The target is the probable 3-mercaptopyruvate sulfurtransferase (tum1) of Schizosaccharomyces pombe: MFSVGKKISFILPIKGVLQKLKDNAQKTVLLDATWYLPTDTKNGKKEYLESRLPGAQYFDIDEAKDHKNPLPHMLPPADEFASYVGKLGIDRNTNVIIYDRKGFFSSPRVFWTFKVFGHEHVFLFPNAFNAWKTEGLELETGEPRTPKPVVYEGAKLNKDLVASFDDIVKVIESPDAAGVHIVDARAHERFLGNVPESRPGLASGHIPTSINIPFTETTAAGITAPKPEEDLEKVFSSHGLTDKSVPIITSCGSGVTASVLFAALKECGFKDVRVYDESWSGYGKRANEDSSLLATGP

The starting design is a minibinder of 81 residues: DLTEVWKYIIMAYWLFELAREYLEEGKYDRALQLVNLALKYAHRAHELSKKYGHTDLAEEAKRMIEEIEKLRQEIEDAMQS

Here is the predicted structure of the unmutated complex.
Amino acid sequence: MFSVGKKISFILPIKGVLQKLKDNAQKTVLLDATWYLPTDTKNGKKEYLESRLPGAQYFDIDEAKDHKNPLPHMLPPADEFASYVGKLGIDRNTNVIIYDRKGFFSSPRVFWTFKVFGHEHVFLFPNAFNAWKTEGLELETGEPRTPKPVVYEGAKLNKDLVASFDDIVKVIESPDAAGVHIVDARAHERFLGNVPESRPGLASGHIPTSINIPFTETTAAGITAPKPEEDLEKVFSSHGLTDKSVPIITSCGSGVTASVLFAALKECGFKDVRVYDESWSGYGKRANEDSSLLATGP
Amino acid sequence: DLTEVWKYIIMAYWLFELAREYLEEGKYDRALQLVNLALKYAHRAHELSKKYGHTDLAEEAKRMIEEIEKLRQEIEDAMQS
């Protein structure tokens, strides 16, 4: 006897994207979620204004945030999320397909953001520009359209998808009783504490009890696309992640690459995955001031 | 095959709707560029449908061409106002 039902993937190849664009019963919006570090000379919004998948709107991770919090990219309040996406022409029943120019880098962060606020019809399109070109389809250039605003109803933060600093502290204070894996998406040398952090005032190291899976272990062709599900399962099992029911909290520098791990884990059927939204940007400052919060080495 | 025809039909429709939105915004040069691309894809779908013997799809593509040409004329008329 086999188990019931195949899972439905939220990661769409171009054929799946085209099928969503065909659906007359349900509106589809393409989102460009391209994002670069503040120190990068590239700018995602500037690139979006130059070219995009036809009809795409821009989701600005640095604008759709908690403006009262000095930490980078913190989730906005639910009503501000609703207002933001409503201005992009997105209501609760809209199919939202998210891509980024790097392939599979910042789009998972936006995917996670939609999931956190209860949006069910959200999908990822990795390697979008290359797939579009390979199919002989043209990009849109020039000034983008202005969508007609709609009302987004029912945005509510789902605490089951978000971890707080207090959640992290509970895990490290009683690791056996918590039964939670904390997974760090950062580069290995940052996890070990062997290199300084680029932001000032942050400790070098990692959250005690955490394991390191640099997010690039889950991607193919650099950061162009996620690995196939079979290979993702091998990556996770090689790090001791085999029980799909065990709670997982992902972390990184600022919550962007932790969301790549979130998407990869969910694709593999892990049932309880949260993103630690503060990530090292918040935690590392506290750990610099309190050595009981800091681990280094393997 | 059917996948190639289907791709161009979907994109022609998608671009046609975008061109209408640009026309409503008064962005006539953008609307014209998109409606011309929609027309290109609709013609490609029509040609491939005929080549592959998909008579019903060829008639659908022909109807799309007619609708797209009507929109292009509306855009051109608005540009000359």
């Amino acid at each position: 006897m086999f188990s019931v039902g195949k899972k439905i993937s939220f990661i769409l190849p171009i054929k799946g994207v085209l099928q969503k664009l065909k659906d007359n019963a349900q509106k589809t919006v393409l989102l460009d979620a391209t994002w670069y570090l503040p120190t990068d000379t590239k700018n995602g919004k500037k690139e979006y204004l130059e070219s995009r998948l036809p009809g795409a709107q821009y989701f600005d991770i640095d604008e759709a945030k908690d403006h009262k919090n000095p930490l980078p990219h913190m989730l906005p309040p639910a009503d501000e999320f609703a207002s933001y996406v409503g201005k992009l022409g997105i209501d609760r029943n809209t199919n939202v397909i998210i891509y980024d120019r790097k392939g599979f880098f910042s789009s998972p962060r936006v995917f996670w953001t939609f999931k956190v606020f209860g949006h069910e019809h959200v999908f990822l399109f990795p390697n979008a520009f290359n797939a579009w070109k390979t199919e002989g389809l043209e990009l849109e250039t020039g000034e983008p359209r202005t969508p007609k605003p709609v009302v987004y109803e029912g945005a509510k933060l789902n605490k089951d998808l978000v971890a707080s600093f207090d959640d992290i502290v509970k895990v490290i204070e009683s690791p056996d009783a918590a039964g939670v894996h904390i997974v760090d998406a950062r580069a290995h040398e940052r996890f070990l504490g062997n290199v300084p952090e680029s932001r000032p005032g942050l400790a070098s190291g990692h959250i005690p009890t955490s394991i390191n899976i640099p997010f690039t272990e889950t991607t193919a062709a650099g950061i162009t696309a996620p690995k196939p599900e079979e290979d993702l399962e091998k990556v996770f099992s090689s790090h001791g992640l085999t029980d799909k029911s065990v709670p997982i909290i992902t972390s990184c520098g600022s919550g962007v690459t932790a969301s790549v791990l979130f998407a990869a884990l969910k694709e593999c059927g892990f049932k309880d995955v949260r993103v630690y939204d503060e990530s090292w940007s918040g935690y590392g400052k506290r750990a610099n001031e309190d050595s009981s919060l800091l681990a280094t080495g393997p | 095959d059917l996948t190639e025809v289907w791709k161009y039909i979907i994109m022609a429709y998608w671009l046609f709707e975008l061109a209408r939105e640009y026309l409503e915004e008064g962005k006539y040069d953008r609307a014209l560029q998109l409606v011309n691309l929609a027309l290109k894809y609709a013609h490609r779908a029509h040609e491939l449908s005929k080549k592959y013997g998909h008579t019903d799809l060829a008639e659908e593509a022909k109807r799309m061409i007619e609708e797209i040409e009507k929109l292009r004329q509306e855009i051109e008329d608005a540009m000359q106002s």

The site has a hydrophobic patch, made of target Leu18, Leu21, Pro54, Trp132 and Leu137, beside a charged loop running from Glu138 to Thr146. The binder's first helix lays Ile10, Met11, Trp14 and Leu15 across the patch, while its Tyr22, Lys27, Arg30 and Lys40 meet the loop. All structures here are computed, and each outcome describes the predicted quality of an interface, with no experiment behind it. Each variant is made from, and compared with, the best design so far, called the baseline.

## Variant 1: position 37

Changing binder leucine 37 to arginine is computed to be unfavorable. Leu37, on the second helix, rests against target Glu138, so an arginine might be expected to form a salt bridge. Instead, the binder can no longer be placed with confidence, which leaves no reliable contacts to explain the loss. Leucine stays.

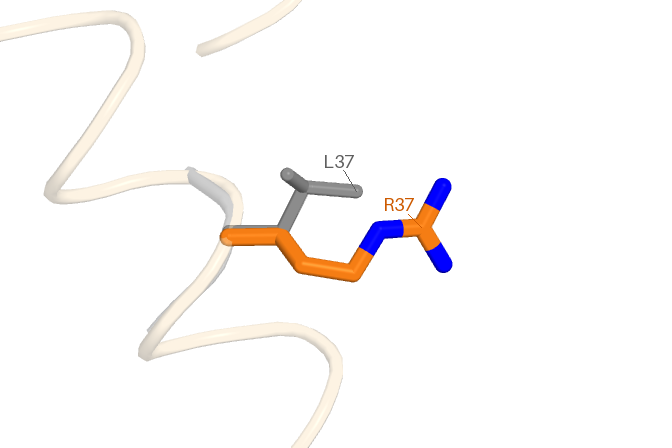
Leucine 37 to arginine, with the old binder laid onto the new pose; old side chains are gray, new ones orange and target residues, wherever drawn, blue. In every panel, a dashed line is a polar contact in that particular model; only those that persist from model to model count as bonds in the text.

## Variant 2: positions 17 and 34

With glutamate 17 to tyrosine and leucine 34 to methionine, predicted binding is much stronger. On the first helix, Glu17 has no steady partner, whereas Tyr17 lies against target Gln26. On the second, Leu34 only grazes target Glu140, whereas the longer, flexible methionine settles against it. Binder Trp14 also picks up target Ala25.

Added packing on both helices plausibly explains the gain, though neither edit is tested alone. Both enter the baseline.

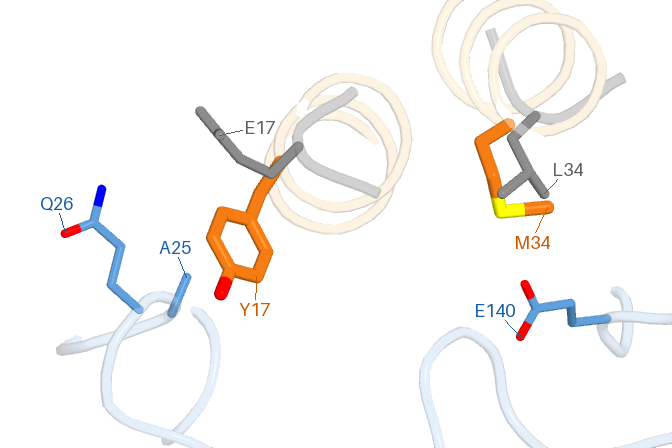
Glutamate 17 to tyrosine and leucine 34 to methionine, with target Ala25, Gln26 and Glu140.

## Variant 3: positions 8, 17 and 37

This variant combines tyrosine 8 to glutamine, tyrosine 17 to methionine and leucine 37 to histidine, and is computed to be strongly unfavorable. His37 keeps the packing against target Glu138 and adds a hydrogen bond to it. However, Gln8 gives up the tyrosine's light contact with target Glu135 and Leu137, Met17 does not hold Gln26, and binder Met11 loses target Leu18.

The lost packing may outweigh the new hydrogen bond, but the cost cannot be assigned to one edit. None is kept.

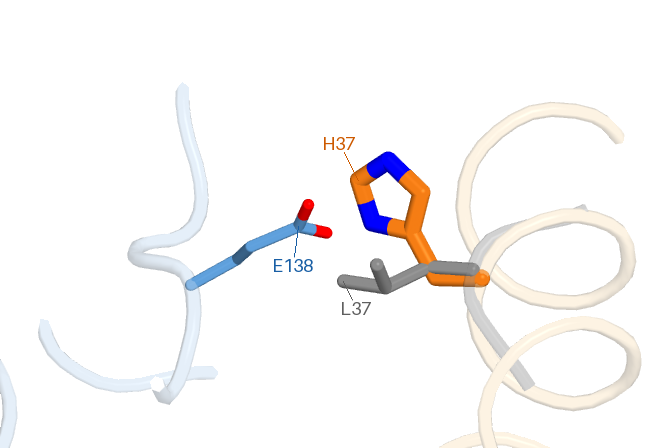
Leucine 37 to histidine, beside target Glu138.

## Variant 4: positions 7 and 34

Predicted binding is much weaker after lysine 7 to tryptophan and methionine 34 to asparagine. Lys7 suits the border of the patch: its aliphatic stem can lie along target Leu18 and Leu137 while its amine forms a salt bridge with Glu135 and a hydrogen bond to that residue's backbone. Tryptophan reaches target Ile14 and Lys15 but forfeits both polar interactions.

Meanwhile, the short Asn34 hardly reaches target Glu140, and binder Tyr22 loses part of its hold on the loop. Either edit could be responsible, and the baseline stands.

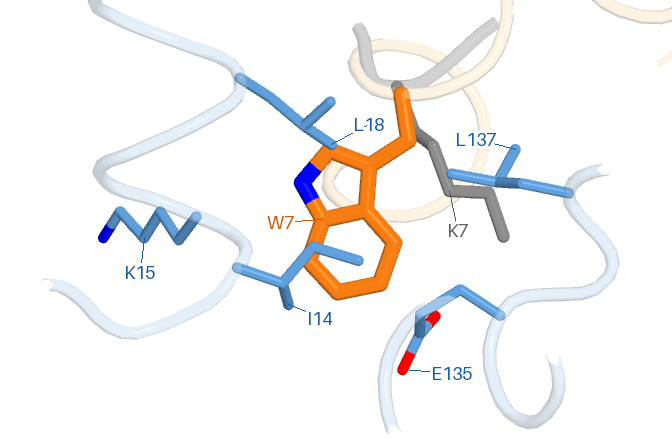
Lysine 7 to tryptophan, among target Ile14, Lys15, Leu18, Glu135 and Leu137.

## Variant 5: positions 6, 17 and 34

Together, tryptophan 6 to glutamate, tyrosine 17 to aspartate and methionine 34 to leucine leave predicted binding about the same. Position 6 loses its packing against target Lys22 and position 17 loses Gln26, while Leu34 still meets Glu140. In return, binder Ile10 gains contact with target Leu21, and Trp14 trades Ala25 for Thr28.

The aromatic rings at 6 and 17 thus seem dispensable in this combination, although a gain from one edit could mask a loss from another. The baseline is unchanged.

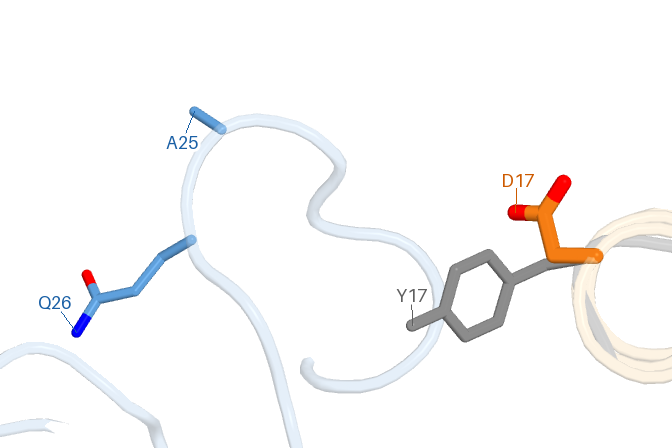
Tyrosine 17 to aspartate, with target Ala25 and Gln26.

## Variant 6: positions 6, 13, 17 and 34

Here the edits are tryptophan 6 to glutamate, tyrosine 13 to leucine, tyrosine 17 to glutamate and methionine 34 to leucine, and the set is computed to be slightly favorable. Neither glutamate finds a steady partner, and Leu34 only skims target Glu140. Leu13 brushes target Asn24, where Tyr13 has no stable contact. Further along the interface, binder Ile10, Trp14 and Leu18 gain packing against target Leu21, Thr28 and Arg145, respectively.

Only positions 13 and 17 distinguish this from variant 5. The first helix may sit a little better, but the contacts give no clear cause. All four edits are carried forward.

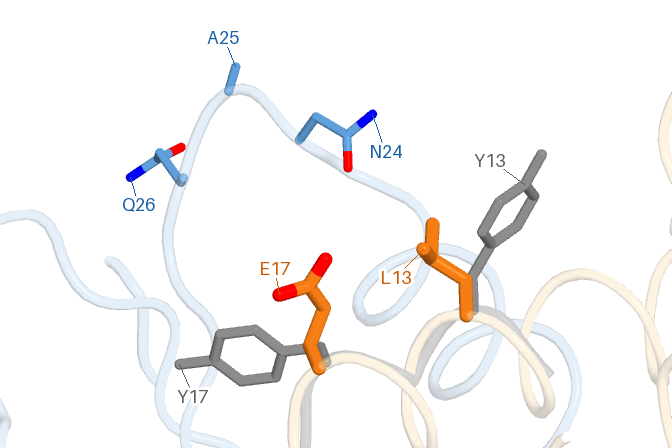
Tyrosine 17 to glutamate and tyrosine 13 to leucine, near target Asn24, Ala25 and Gln26.

## Variant 7: positions 13 and 15

Changing leucine 13 to tyrosine and leucine 15 to phenylalanine makes predicted binding weaker. Phe15 sits against target Pro54 just as leucine does, and Tyr13 drops the faint contact with Asn24. Elsewhere, binder Met11 parts from target Leu18, and binder Leu37 from Glu138. The bulkier ring at 15 may disturb neighboring packing, though its effect is not isolated. Both leucines stay.

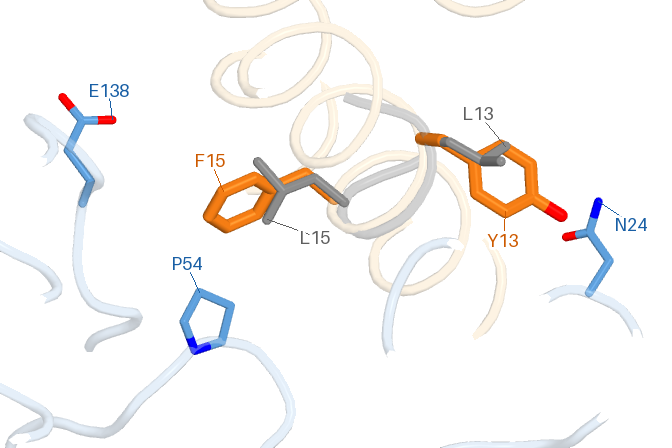
Leucine 15 to phenylalanine and leucine 13 to tyrosine, with target Asn24, Pro54 and Glu138.

## Variant 8: positions 10 and 13

The pairing of isoleucine 10 to methionine with leucine 13 to tyrosine is computed to be strongly unfavorable. In the baseline, Ile10 nestles among target Leu18, Leu21 and Lys22; the variant has no dependable bound arrangement. Since earlier designs dock with Tyr13, suspicion falls mainly on Met10. A compact, branched side chain may fill this spot better than a long, flexible one. Neither edit is retained.

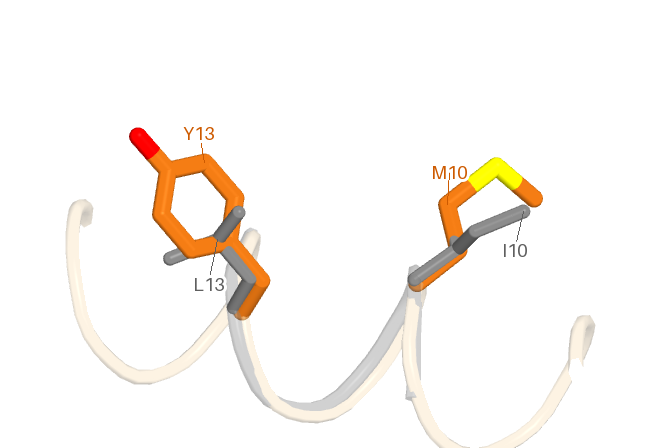
Isoleucine 10 to methionine and leucine 13 to tyrosine, with the old binder superposed on the new pose.

## Variant 9: positions 3 and 13

With threonine 3 to leucine and leucine 13 to tyrosine, predicted binding is weaker. Thr3, in the binder's N-terminal loop, makes no lasting contact, whereas Leu3 reaches target Lys15. Position 13 grazes Asn24 with either side chain. The contacts do not explain the decline, and the baseline is kept.

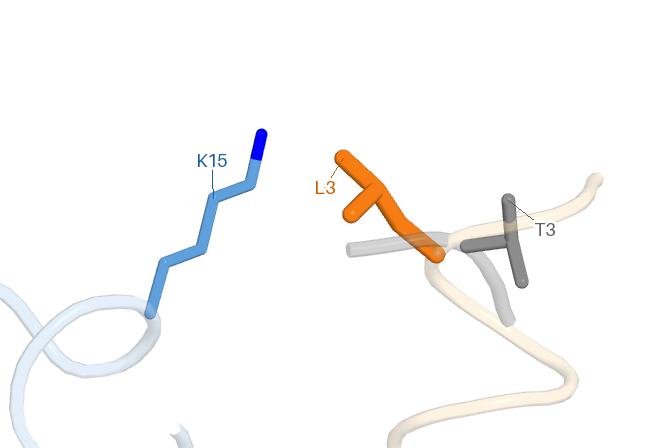
Threonine 3 to leucine, beside target Lys15.

## Variant 10: positions 17 and 34

Predicted binding is slightly stronger with glutamate 17 to leucine and leucine 34 to methionine. Leu17 lightly touches target Ala25 and Gln26, which the glutamate does not, and Met34 restores fuller packing against Glu140. Binder Glu6 now forms a salt bridge with target Lys22, and Trp14 shifts from Thr28 back to Ala25.

As in variant 2, an uncharged residue at 17 accompanies methionine at 34, suggesting that this combination fits the surface a little better. This becomes the baseline.

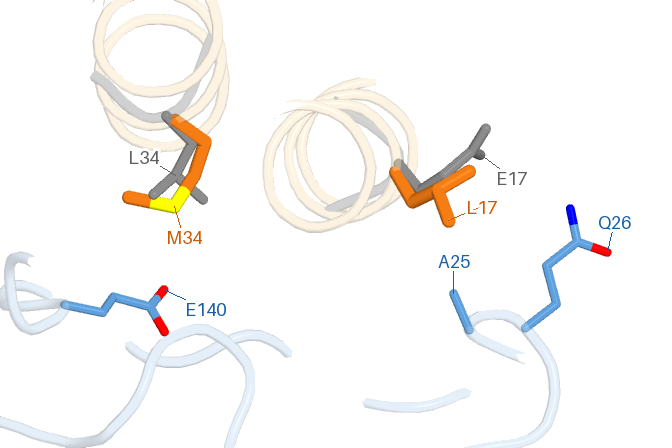
Leucine 34 to methionine and glutamate 17 to leucine, with target Ala25, Gln26 and Glu140.

## Variant 11: positions 13, 64 and 72

The combination of leucine 13 to tyrosine, methionine 64 to leucine and arginine 72 to leucine is computed to be about neutral. Positions 64 and 72 lie on the third helix and have no steady target contact before or after. Leu13 has none in this baseline either, while Tyr13 leans on target Ala25 without evident benefit.

This tolerance hints that the accompanying edits matter more than Tyr13 in variants 7 to 9, although the background differs. Nothing is carried forward.

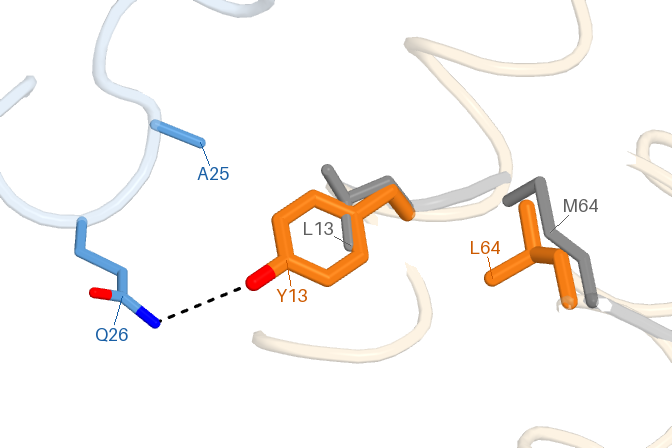
Leucine 13 to tyrosine and methionine 64 to leucine, with target Ala25 and Gln26.

## Variant 12: position 7

On its own, lysine 7 to histidine makes predicted binding much weaker. No trustworthy pose emerges, so the explanation rests on what lysine provides. Histidine is shorter and mostly uncharged at neutral pH, and probably cannot both cover target Leu18 and Leu137 and pair with Glu135. That reading also fits the tryptophan in variant 4. Lys7 stays.

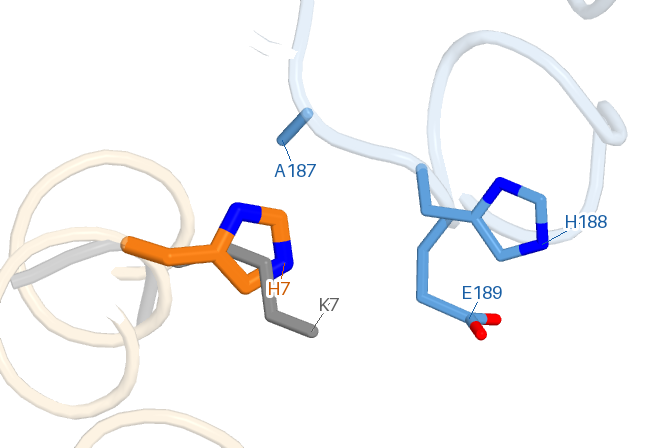
Lysine 7 to histidine, with the old binder laid onto the new pose and target Ala187, His188 and Glu189 drawn.

## Variant 13: positions 13, 17 and 34

Changing leucine 13 to glutamate, leucine 17 to glutamate and methionine 34 to leucine is computed to be strongly unfavorable. Glu13 only skims target Asn24, Glu17 has no partner, and Leu34 loosens the contact with Glu140. Binder Glu6 loses its salt bridge, and Trp14 loses target Ala25 and Leu30.

This sequence differs from variant 6 only at position 13, and that design is just slightly behind the baseline, so Glu13 appears to carry most of the cost. A carboxylate beside the hydrophobic patch may lose hydration without compensation, or repel binder Glu17 one turn away. The baseline holds.

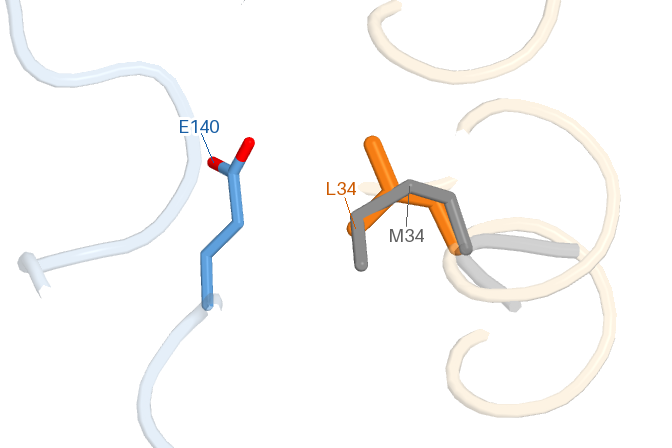
Methionine 34 to leucine, beside target Glu140.

## Variant 14: positions 10, 14 and 21

After isoleucine 10 to glutamate, tryptophan 14 to methionine and glutamate 21 to alanine, predicted binding is much weaker. The binder adopts a different pose, in which none of the new residues holds a target contact. Ile10's hydrophobic packing is gone, as is Glu21's salt bridge to target Arg145. So is the Trp14 indole, which covers target Leu21, Ala25 and Leu30 and donates a hydrogen bond to the Pro54 backbone, something a methionine side chain cannot do. Any of these losses could contribute, and the edits are dropped.

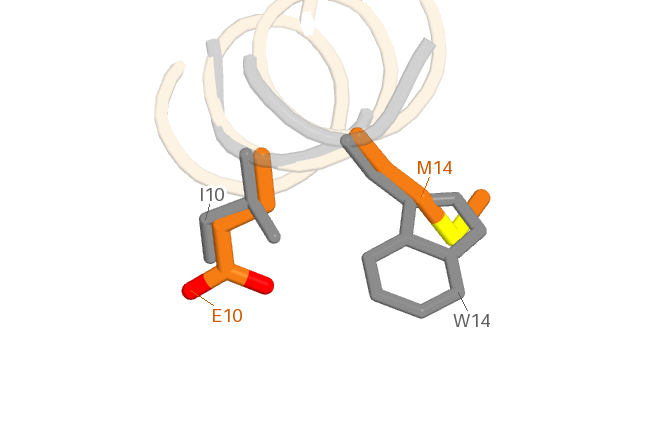
Tryptophan 14 to methionine and isoleucine 10 to glutamate, with the old binder overlaid on the new pose.

## The resulting design

The best design is variant 10, whose predicted binding is much stronger than the start's and whose interface is confidently modelled: DLTEVEKYIIMALWLFLLAREYLEEGKYDRALQMVNLALKYAHRAHELSKKYGHTDLAEEAKRMIEEIEKLRQEIEDAMQS

Its net edits are tryptophan 6 to glutamate, tyrosine 13 to leucine, glutamate 17 to leucine and leucine 34 to methionine.

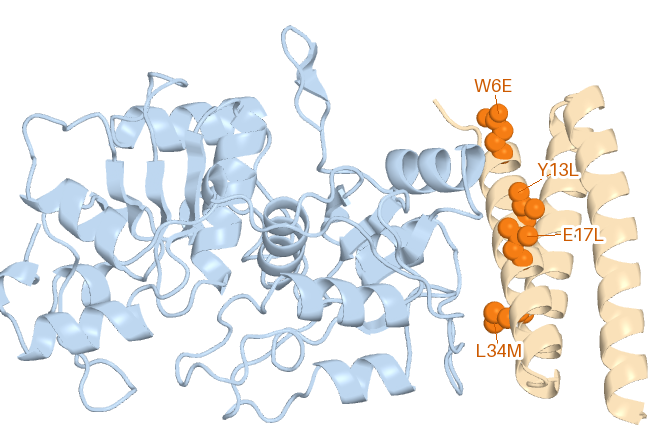
The whole final complex, with the target pale blue, the binder pale orange and side chains that differ from the start as orange spheres.

The predictions favor a binder that covers the hydrophobic patch with branched Ile10, flexible Met11, the hydrogen-bonding indole of Trp14 and a modestly sized Leu15. At the border they favor a long, positive side chain, Lys7, to reach target Glu135. In the model, binder Glu21, Tyr22, Lys27, Arg30, Lys40 and Tyr41 hold the charged loop through salt bridges and hydrogen bonds, though none is tested alone. Around this core, the predictions prefer methionine at 34 paired with leucine or tyrosine at 17, and accept glutamate at 6 opposite target Lys22.

They argue against rings at binder position 7, glutamate at 13 and arginine at 37 and, from combined edits only, against replacing Ile10 or Trp14 or enlarging Leu15. Overall, they favor preserving the central packing and its polar anchors over adding contacts at the rim.